# Designing a minibinder against an SRPBCC domain-containing protein

The target is an SRPBCC domain-containing protein from Pseudomonadota.

Target sequence: MDNHAAAGEDYARRLSIQAPIDRVYALLTTLEGIEAWWEGRVSGDPGELGELRFGAEDSDDYARIQVAGASFPSDVAWSVLEDSGYGDQVLDTTMVFHLQEELDASTCLTFRHQGLTPLLDCFVDCTTGWDHRLERIKRVAERDTA

Starting binder sequence: MKEEVKELIKKYYYKIKEEVNELEDKPTEEKVERLRELIKEAKEENSQEKKVMAYLYIIQLKAQGLYDEPFEEVEKLYEELQ

Predicted complex (target, then binder):
């Protein structure tokens, strides 16, 4: 544990989102919100300790996710319970979203996928996928704020 | 993912992460100078190695929250390598 200082920091992203923090939080904590940026079906319970199922658009692949934490308006954490494609590579890894309101009423989103390391075969696919999805969160959040 | 790309990621990931972290306090133009060089070399040498290094560099700049126009222009040059 002590010599894994890089664990949980191997993929991180920080975004400035021109939208109120409550709107960004809702995109992470409601089914309608998550479906707006996830490319595939999303079902289940997005509330704290609930279980989500993320489907794919063009295959039977899925991920089962526990909402490990949801603290309005700033913190959401998801833990992977099962991933049909990547299996053990991502099992028990955690997606951590932190939101902070800025002085200009925009939102700073910081994202980490703890446990996603460059040693995993899925690293490029997962980091490319998160880069795309995080940009979609930004676009969706900003679309109705103009 | 090809085994070659996987090995290049293992070889360069933490080296590039450290390199970009050392630039955190610098202006965008200085941060992207090395990235621009990697992209140019990747194109001129037709080098998968330099393409992977450029990708890893981009990941680390995005981790710092870099989204301004000078970065976006260099990212577009990277996309043209594809």
């Amino acid at each position: 544990m002590d010599n894994h200082a890089a664990a949980g920091e191997d993929y991180a992203r920080r975004l400035s989102i021109q939208a109120p923090i409550d709107r960004v939080y809702a995109l992470l904590t409601t089914l309608e919100g998550i479906e707006a940026w996830w490319e595939g079906r999303v079902s289940g319970d997005p509330g704290e300790l609930g279980e989500l199922r993320f489907g794919a658009e063009d295959s039977d692949d899925y991920a089962r996710i526990q909402v490990a934490g949801a603290s309005f308006p700033s913190d959401v954490a998801w833990s992977v319970l099962e991933d049909s494609g990547y299996g053990d590579q991502v099992l028990d890894t955690t997606m951590v979203f932190h939101l902070q309101e800025e002085l200009d009423a925009s939102t700073c989103l910081t994202f980490r996928h703890q446990g996603l390391t460059p040693l995993l075969d899925c690293f490029v696919d997962c980091t490319t996928g998160w880069d795309h999805r995080l940009e979609r969160i930004k676009r969706v959040a900003e679309r109705d704020t103009a | 993912m090809k085994e070659e790309v996987k090995e290049l990621i293992k070889k360069y990931y933490y080296k590039i992460k450290e390199e970009v972290n050392e630039l955190e306090d610098k202006p965008t133009e200085e941060k992207v100078e090395r990235l621009r060089e990697l992209i140019k070399e990747a194109k001129e040498e037709n080098s998968q190695e330099k393409k992977v290094m450029a990708y890893l560099y981009i990941i680390q700049l995005k981790a710092q929250g870099l989204y301004d126009e000078p970065f976006e222009e260099v990212e577009k040059l990277y996309e043209e390598l594809q």

All structures and effects described here come from computation, and none from experiment.

## Helices 3 and 4 along the target

The first candidate makes the substitutions Y55I/Q60F/Q64L/E73D in the starting binder, our initial template. In helix 3, Y55 hydrogen-bonds to target T127 and T128, and Q64 uses its backbone to bond to target R14; Q60 and E73 make no lasting contact. This variant is predicted to associate far less readily than the template. It has no reliable binding pose. Losing the tyrosine hydroxyl is a plausible cause, though the four changes cannot be separated here.

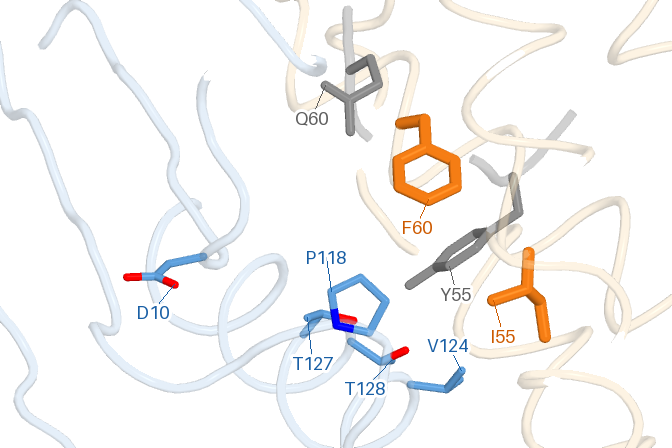
Y55I and Q60F near target V124, T127 and T128, with old side chains gray, new ones orange and target residues blue. Dashes in these pictures mark polar contacts in a single prediction; the text counts only contacts that most of the models share.

Next comes M1R/F71T. M1 rests against target V124, while F71, in helix 4, has no consistent partner. Predicted binding improves, and this candidate becomes the template. R1 makes no stable contact, but T71 hydrogen-bonds to the backbone and side chain of target D131 and packs against D131 and H132. Binder Y13 and K17 also gain bonds to the target's backbone. A small hydroxyl-bearing residue probably suits the polar patch opposite position 71, although neither substitution is tested alone.

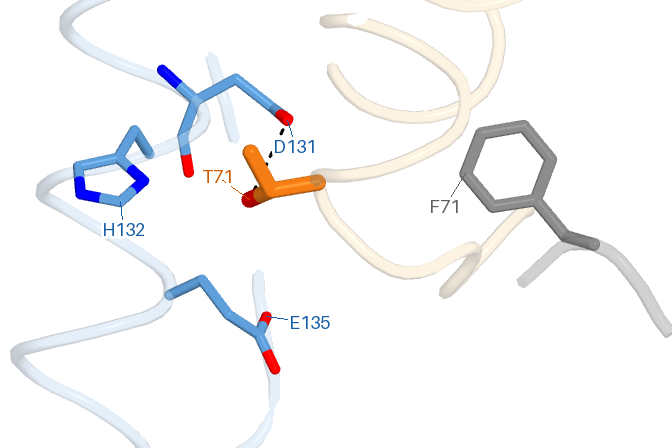
F71T near target D131, H132 and E135, with the old binder laid onto the new pose.

## The aromatic and lysine contacts

Y14L/Y78R replaces two tyrosines. Y14, in helix 1, touches target H4 and E9 and hydrogen-bonds to E9; Y78, in helix 4, lies against target V124, D125 and T128 and bonds to D125. Introduce the pair and predicted binding declines steeply. L14 loses its partners, R78 keeps only T128, and binder Y55 gives up its bonds to the target's backbone. Both positions may favor a ring that can hydrogen-bond.

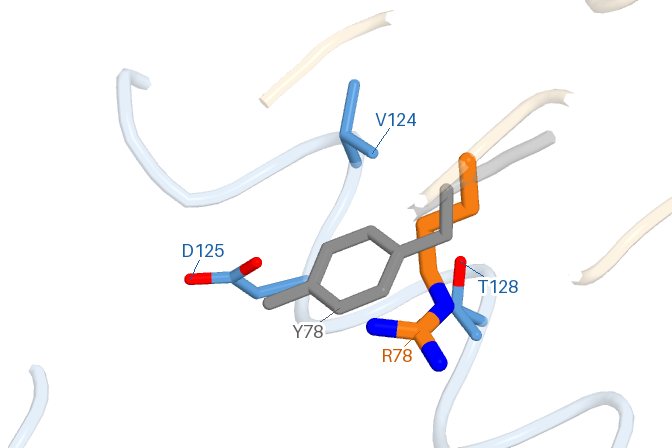
Y78R near target V124, D125 and T128.

K17Q alters a helix 1 lysine that hydrogen-bonds to the backbone of target G8. The binder bearing it is predicted to underperform the template by a wide margin. Q17 preserves that bond, and the only loss is between binder V74 and target D131, so the contacts offer little explanation.

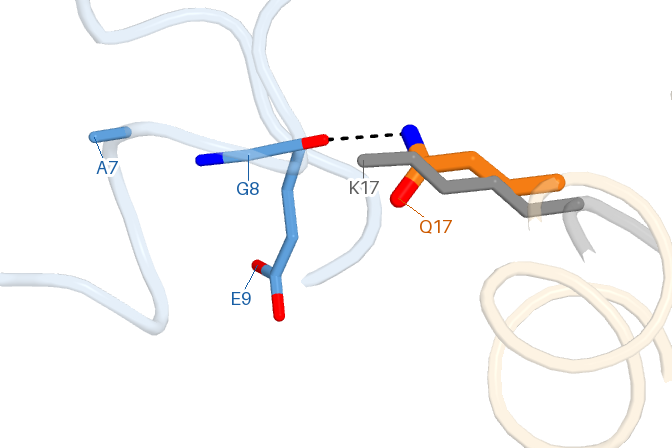
K17Q near target A7, G8 and E9.

K10Y changes another helix 1 lysine, which leans on target L119. The substitution severely compromises predicted affinity. No dependable pose emerges; perhaps a rigid ring fits poorly where a flexible chain lay against the target's loop.

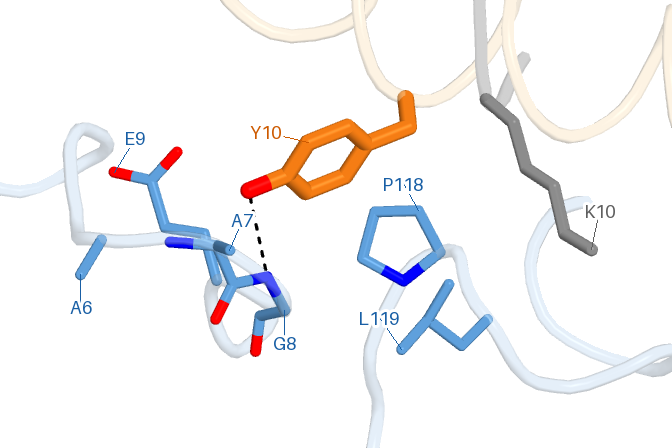
K10Y near target E9, P118 and L119.

In Y55W/A63S, the outgoing tyrosine packs against target V124 and hydrogen-bonds to T127, T128 and the backbones of V124 and T128. A63 touches target A12. The variant is expected to associate much less readily than the template, and its placement is uncertain. Tryptophan cannot reproduce the tyrosine hydroxyl's geometry, though serine may also disturb a small nonpolar contact.

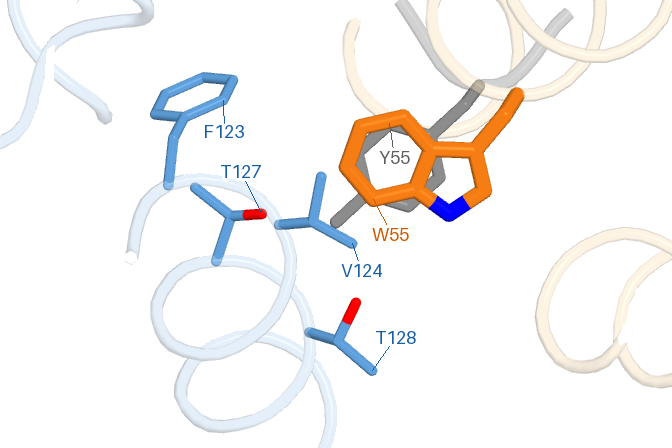
Y55W near target F123, V124, T127 and T128.

## Helix 4 and the target's D125 to E135 stretch

Y78H acts alone on the tyrosine that contacts target V124 and T128 and bonds to D125. In the prediction, binding is improved, and the template takes on H78. Histidine retains the D125 bond and the packing against V124 and T128. The smaller ring may supply the same hydrogen bond with an easier fit.

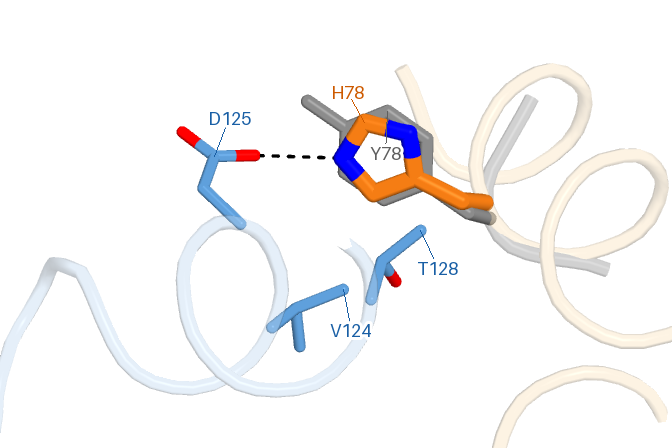
Y78H near target V124, D125 and T128.

T71F/H78F replaces both the threonine that bonds to target D131 and touches H132, and the histidine that bonds to target D125. Make these changes and the result is a large drop in predicted binding, with no trustworthy pose. Phenylalanine side chains cannot hydrogen-bond to either aspartate, which likely matters.

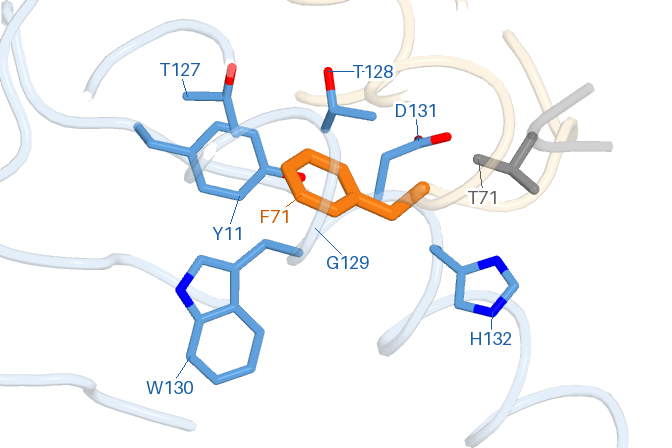
T71F near target T128, D131 and H132, with the variant laid onto the earlier design's pose.

The next candidate is Q64L/T71S/E75Q/Q82N. T71 bonds to target D131 and E75 to target H132, while Q64 and Q82 only graze target R14 and D125, respectively. This binder is predicted to outperform the template and replaces it. S71 packs against target D131 and H132 and hydrogen-bonds to H132 and E135, also reaching E135 through its backbone. L64 and Q75 make only glancing contacts, N82 has no steady one, and binder E72 now sits near the like-charged E135. The serine's bonds and the removal of a negative charge near an acidic surface may both help, but neither is isolated.

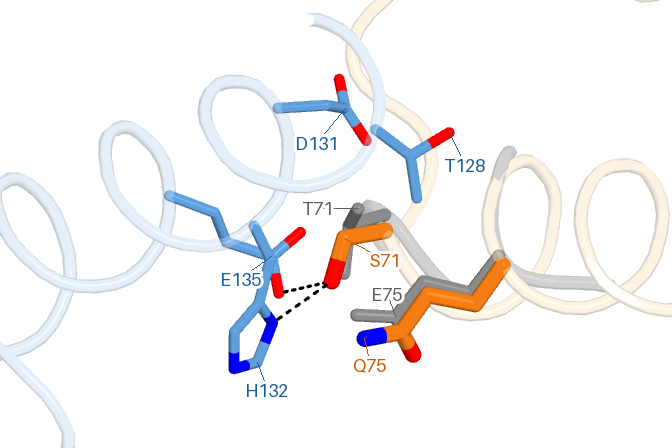
T71S and E75Q near target T128, D131, H132 and E135.

## Helix 3 and its neighbors

Y55I now appears by itself, removing the tyrosine that bonds to target V124, T127 and T128. It sharply reduces predicted affinity and leaves no convincing pose. Isoleucine stays hydrophobic but lacks the reach and the hydroxyl, suggesting that nonpolar packing is insufficient here. This substitution could account for the first candidate's result too.

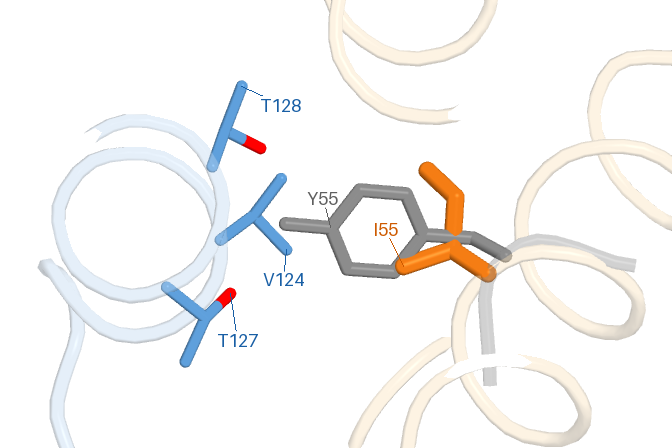
Y55I near target V124, T127 and T128.

Y55I/S71I removes the same tyrosine along with the serine that bonds to target H132 and E135. The variant is modelled as associating far less readily than the template, again without a settled pose. Since Y55I does that alone, we learn little about I71.

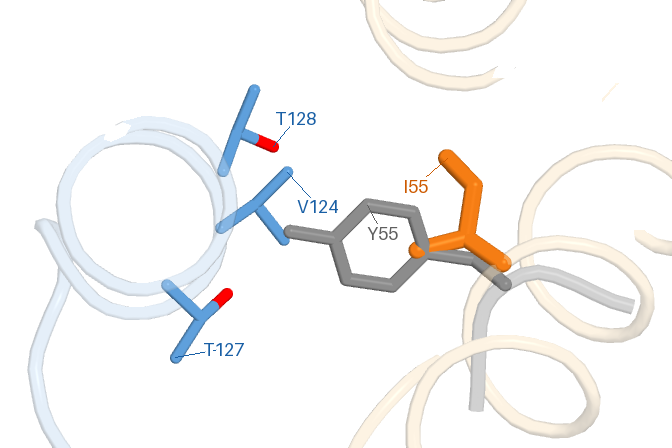
Y55I near target V124, T127 and T128, with the variant laid onto the earlier design's pose.

K6Q/K62I changes two lysines. K6, in helix 1, forms a salt bridge with target D121. K62 forms one with target D131, lies against the like-charged R13, and shares a backbone hydrogen bond with R14. Computed binding is badly impaired, and the pose is unreliable. Losing both salt bridges probably outweighs any relief of repulsion from R13.

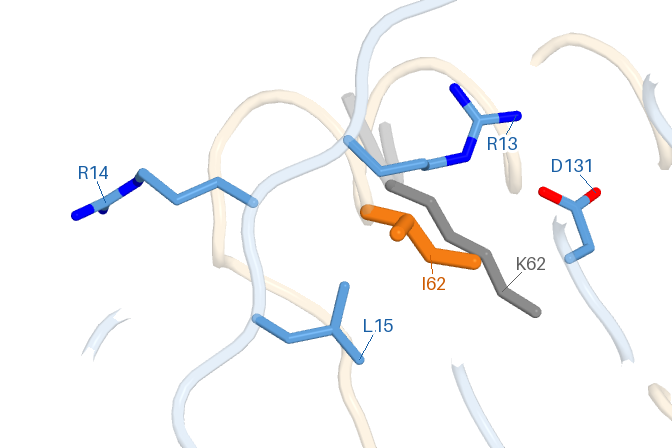
K62I near target R13, R14 and D131.

## Helix 1 and the target's N-terminal loop

In the current template, Y14 packs against target E9, and K17 just brushes target G8 and E9. Introduce Y14H/K17H and predicted binding improves, so both histidines are carried forward. H14 hydrogen-bonds to E9, while H17 bonds to the G8 backbone and packs against E9. Binder S71 also gains packing against target E135. Compact polar rings seem to suit this loop, though their separate contributions are unknown.

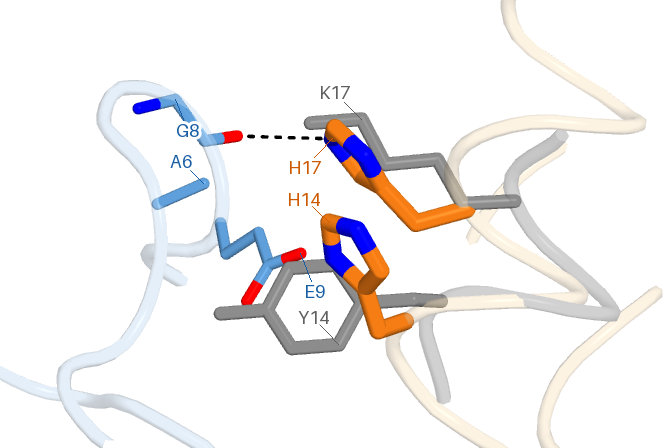
Y14H and K17H near target A6, G8 and E9.

H14Y/S71F restores two starting residues, replacing the histidine bonded to target E9 and the serine bonded to target H132 and E135. This binder is expected to fall far short of the template, and no clear pose is found. Y14 was compatible with earlier templates, so suspicion falls on F71, which is bulky and lacks a hydroxyl. Still, the starting design docked with both, so context evidently matters.

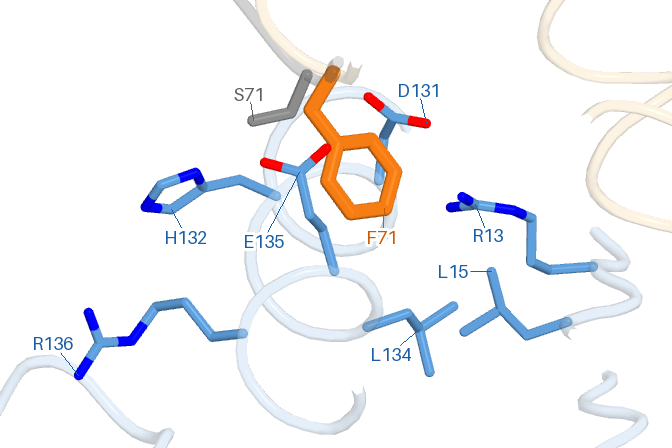
S71F near target D131, H132 and E135, with the variant laid onto the earlier design's pose.

## The center and rim of the interface

K2Y/Y13T/Y55F/I59L spans helices 1 and 3. K2 skims target D125; Y13 bonds to the backbone of target E9 and packs against E9, P118 and F123. Y55 bonds around target T127 and T128, and I59 touches target Y11. The substitutions greatly weaken predicted affinity and leave the pose undefined. F55 lacks the hydroxyl and T13 lacks the broad ring, either of which could be responsible.

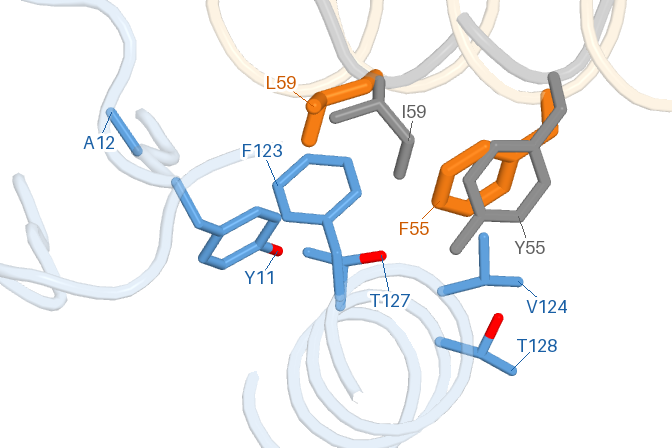
Y55F and I59L near target Y11, F123, T127 and T128, with the variant laid onto the earlier design's pose.

In L56R/A63L/L64F/V74E, the outgoing L56 and L64 lightly touch target F123 and R14, respectively. A63 packs against target A12, and V74 against target T128 and D131. The variant is predicted to associate much less readily than the template, with no credible pose. Leucine may crowd A12, and glutamate may repel D131, but the causes cannot be disentangled.

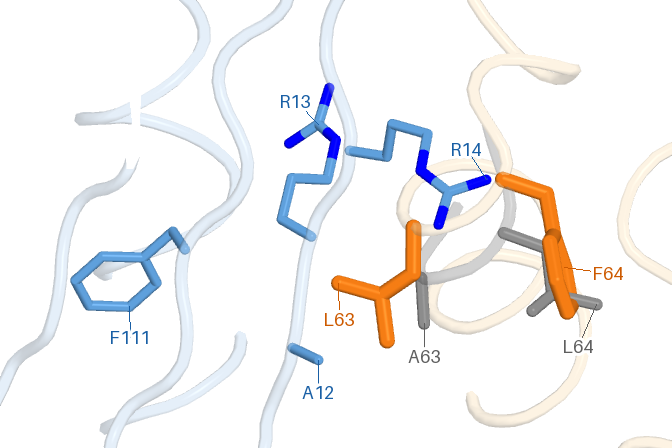
A63L and L64F near target A12, R13 and R14, with the variant laid onto the earlier design's pose.

K6R/K10Q/E69V/V74Y changes the lysine paired with target D121 and the valine against target T128 and D131. K10 and E69 have only marginal contact with target P118 and E135, respectively. Predicted binding is heavily impaired, and the binder finds no secure placement. Arginine preserves the charge at position 6, so crowding by Y74 is a reasonable but untested explanation.

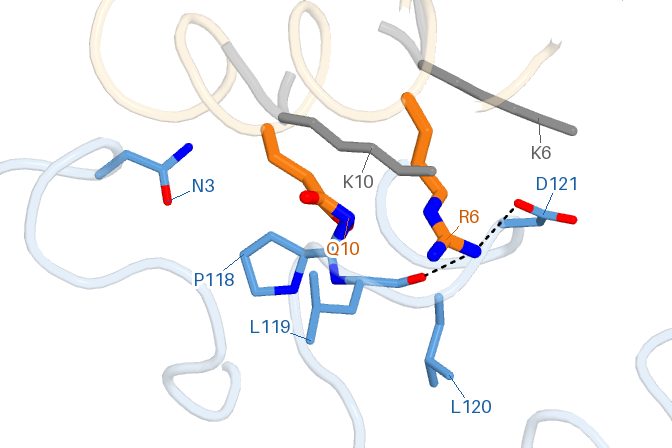
K6R and K10Q near target P118, L119 and D121.

## What the target wants from a binder

The best design is the template established by Y14H/K17H. It carries M1R/Y14H/K17H/Q64L/F71S/E75Q/Y78H/Q82N, has a confidently modelled interface, and is predicted to bind far better than the starting binder.

Final binder sequence: RKEEVKELIKKYYHKIHEEVNELEDKPTEEKVERLRELIKEAKEENSQEKKVMAYLYIIQLKALGLYDEPSEEVQKLHEELN

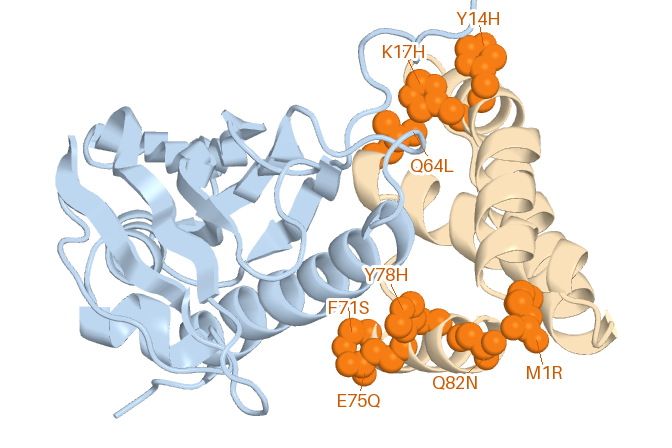
The final complex, with the target pale blue, the binder pale orange and side chains that differ from the start as orange spheres.

The predictions favor a tyrosine at binder position 55, bonding around target V124, T127 and T128. In helix 4, they favor a small hydroxyl-bearing residue at 71, facing target D131, H132 and E135, and histidine at 78, facing target D125. In helix 1, they favor the histidine pair at 14 and 17 against target G8 and E9.

With less direct evidence, they support keeping binder K6 and K62 opposite target D121 and D131, and binder Y13 against target P118 and F123. Binder I9, I59, A63 and V74 provide nonpolar packing.

The clearest substitutions to avoid, each predicted to be costly alone, are Y55I, K10Y and K17Q. Candidates that enlarge 63 or 74, or put phenylalanine back at 71, also fare poorly in the predictions, though always alongside other changes.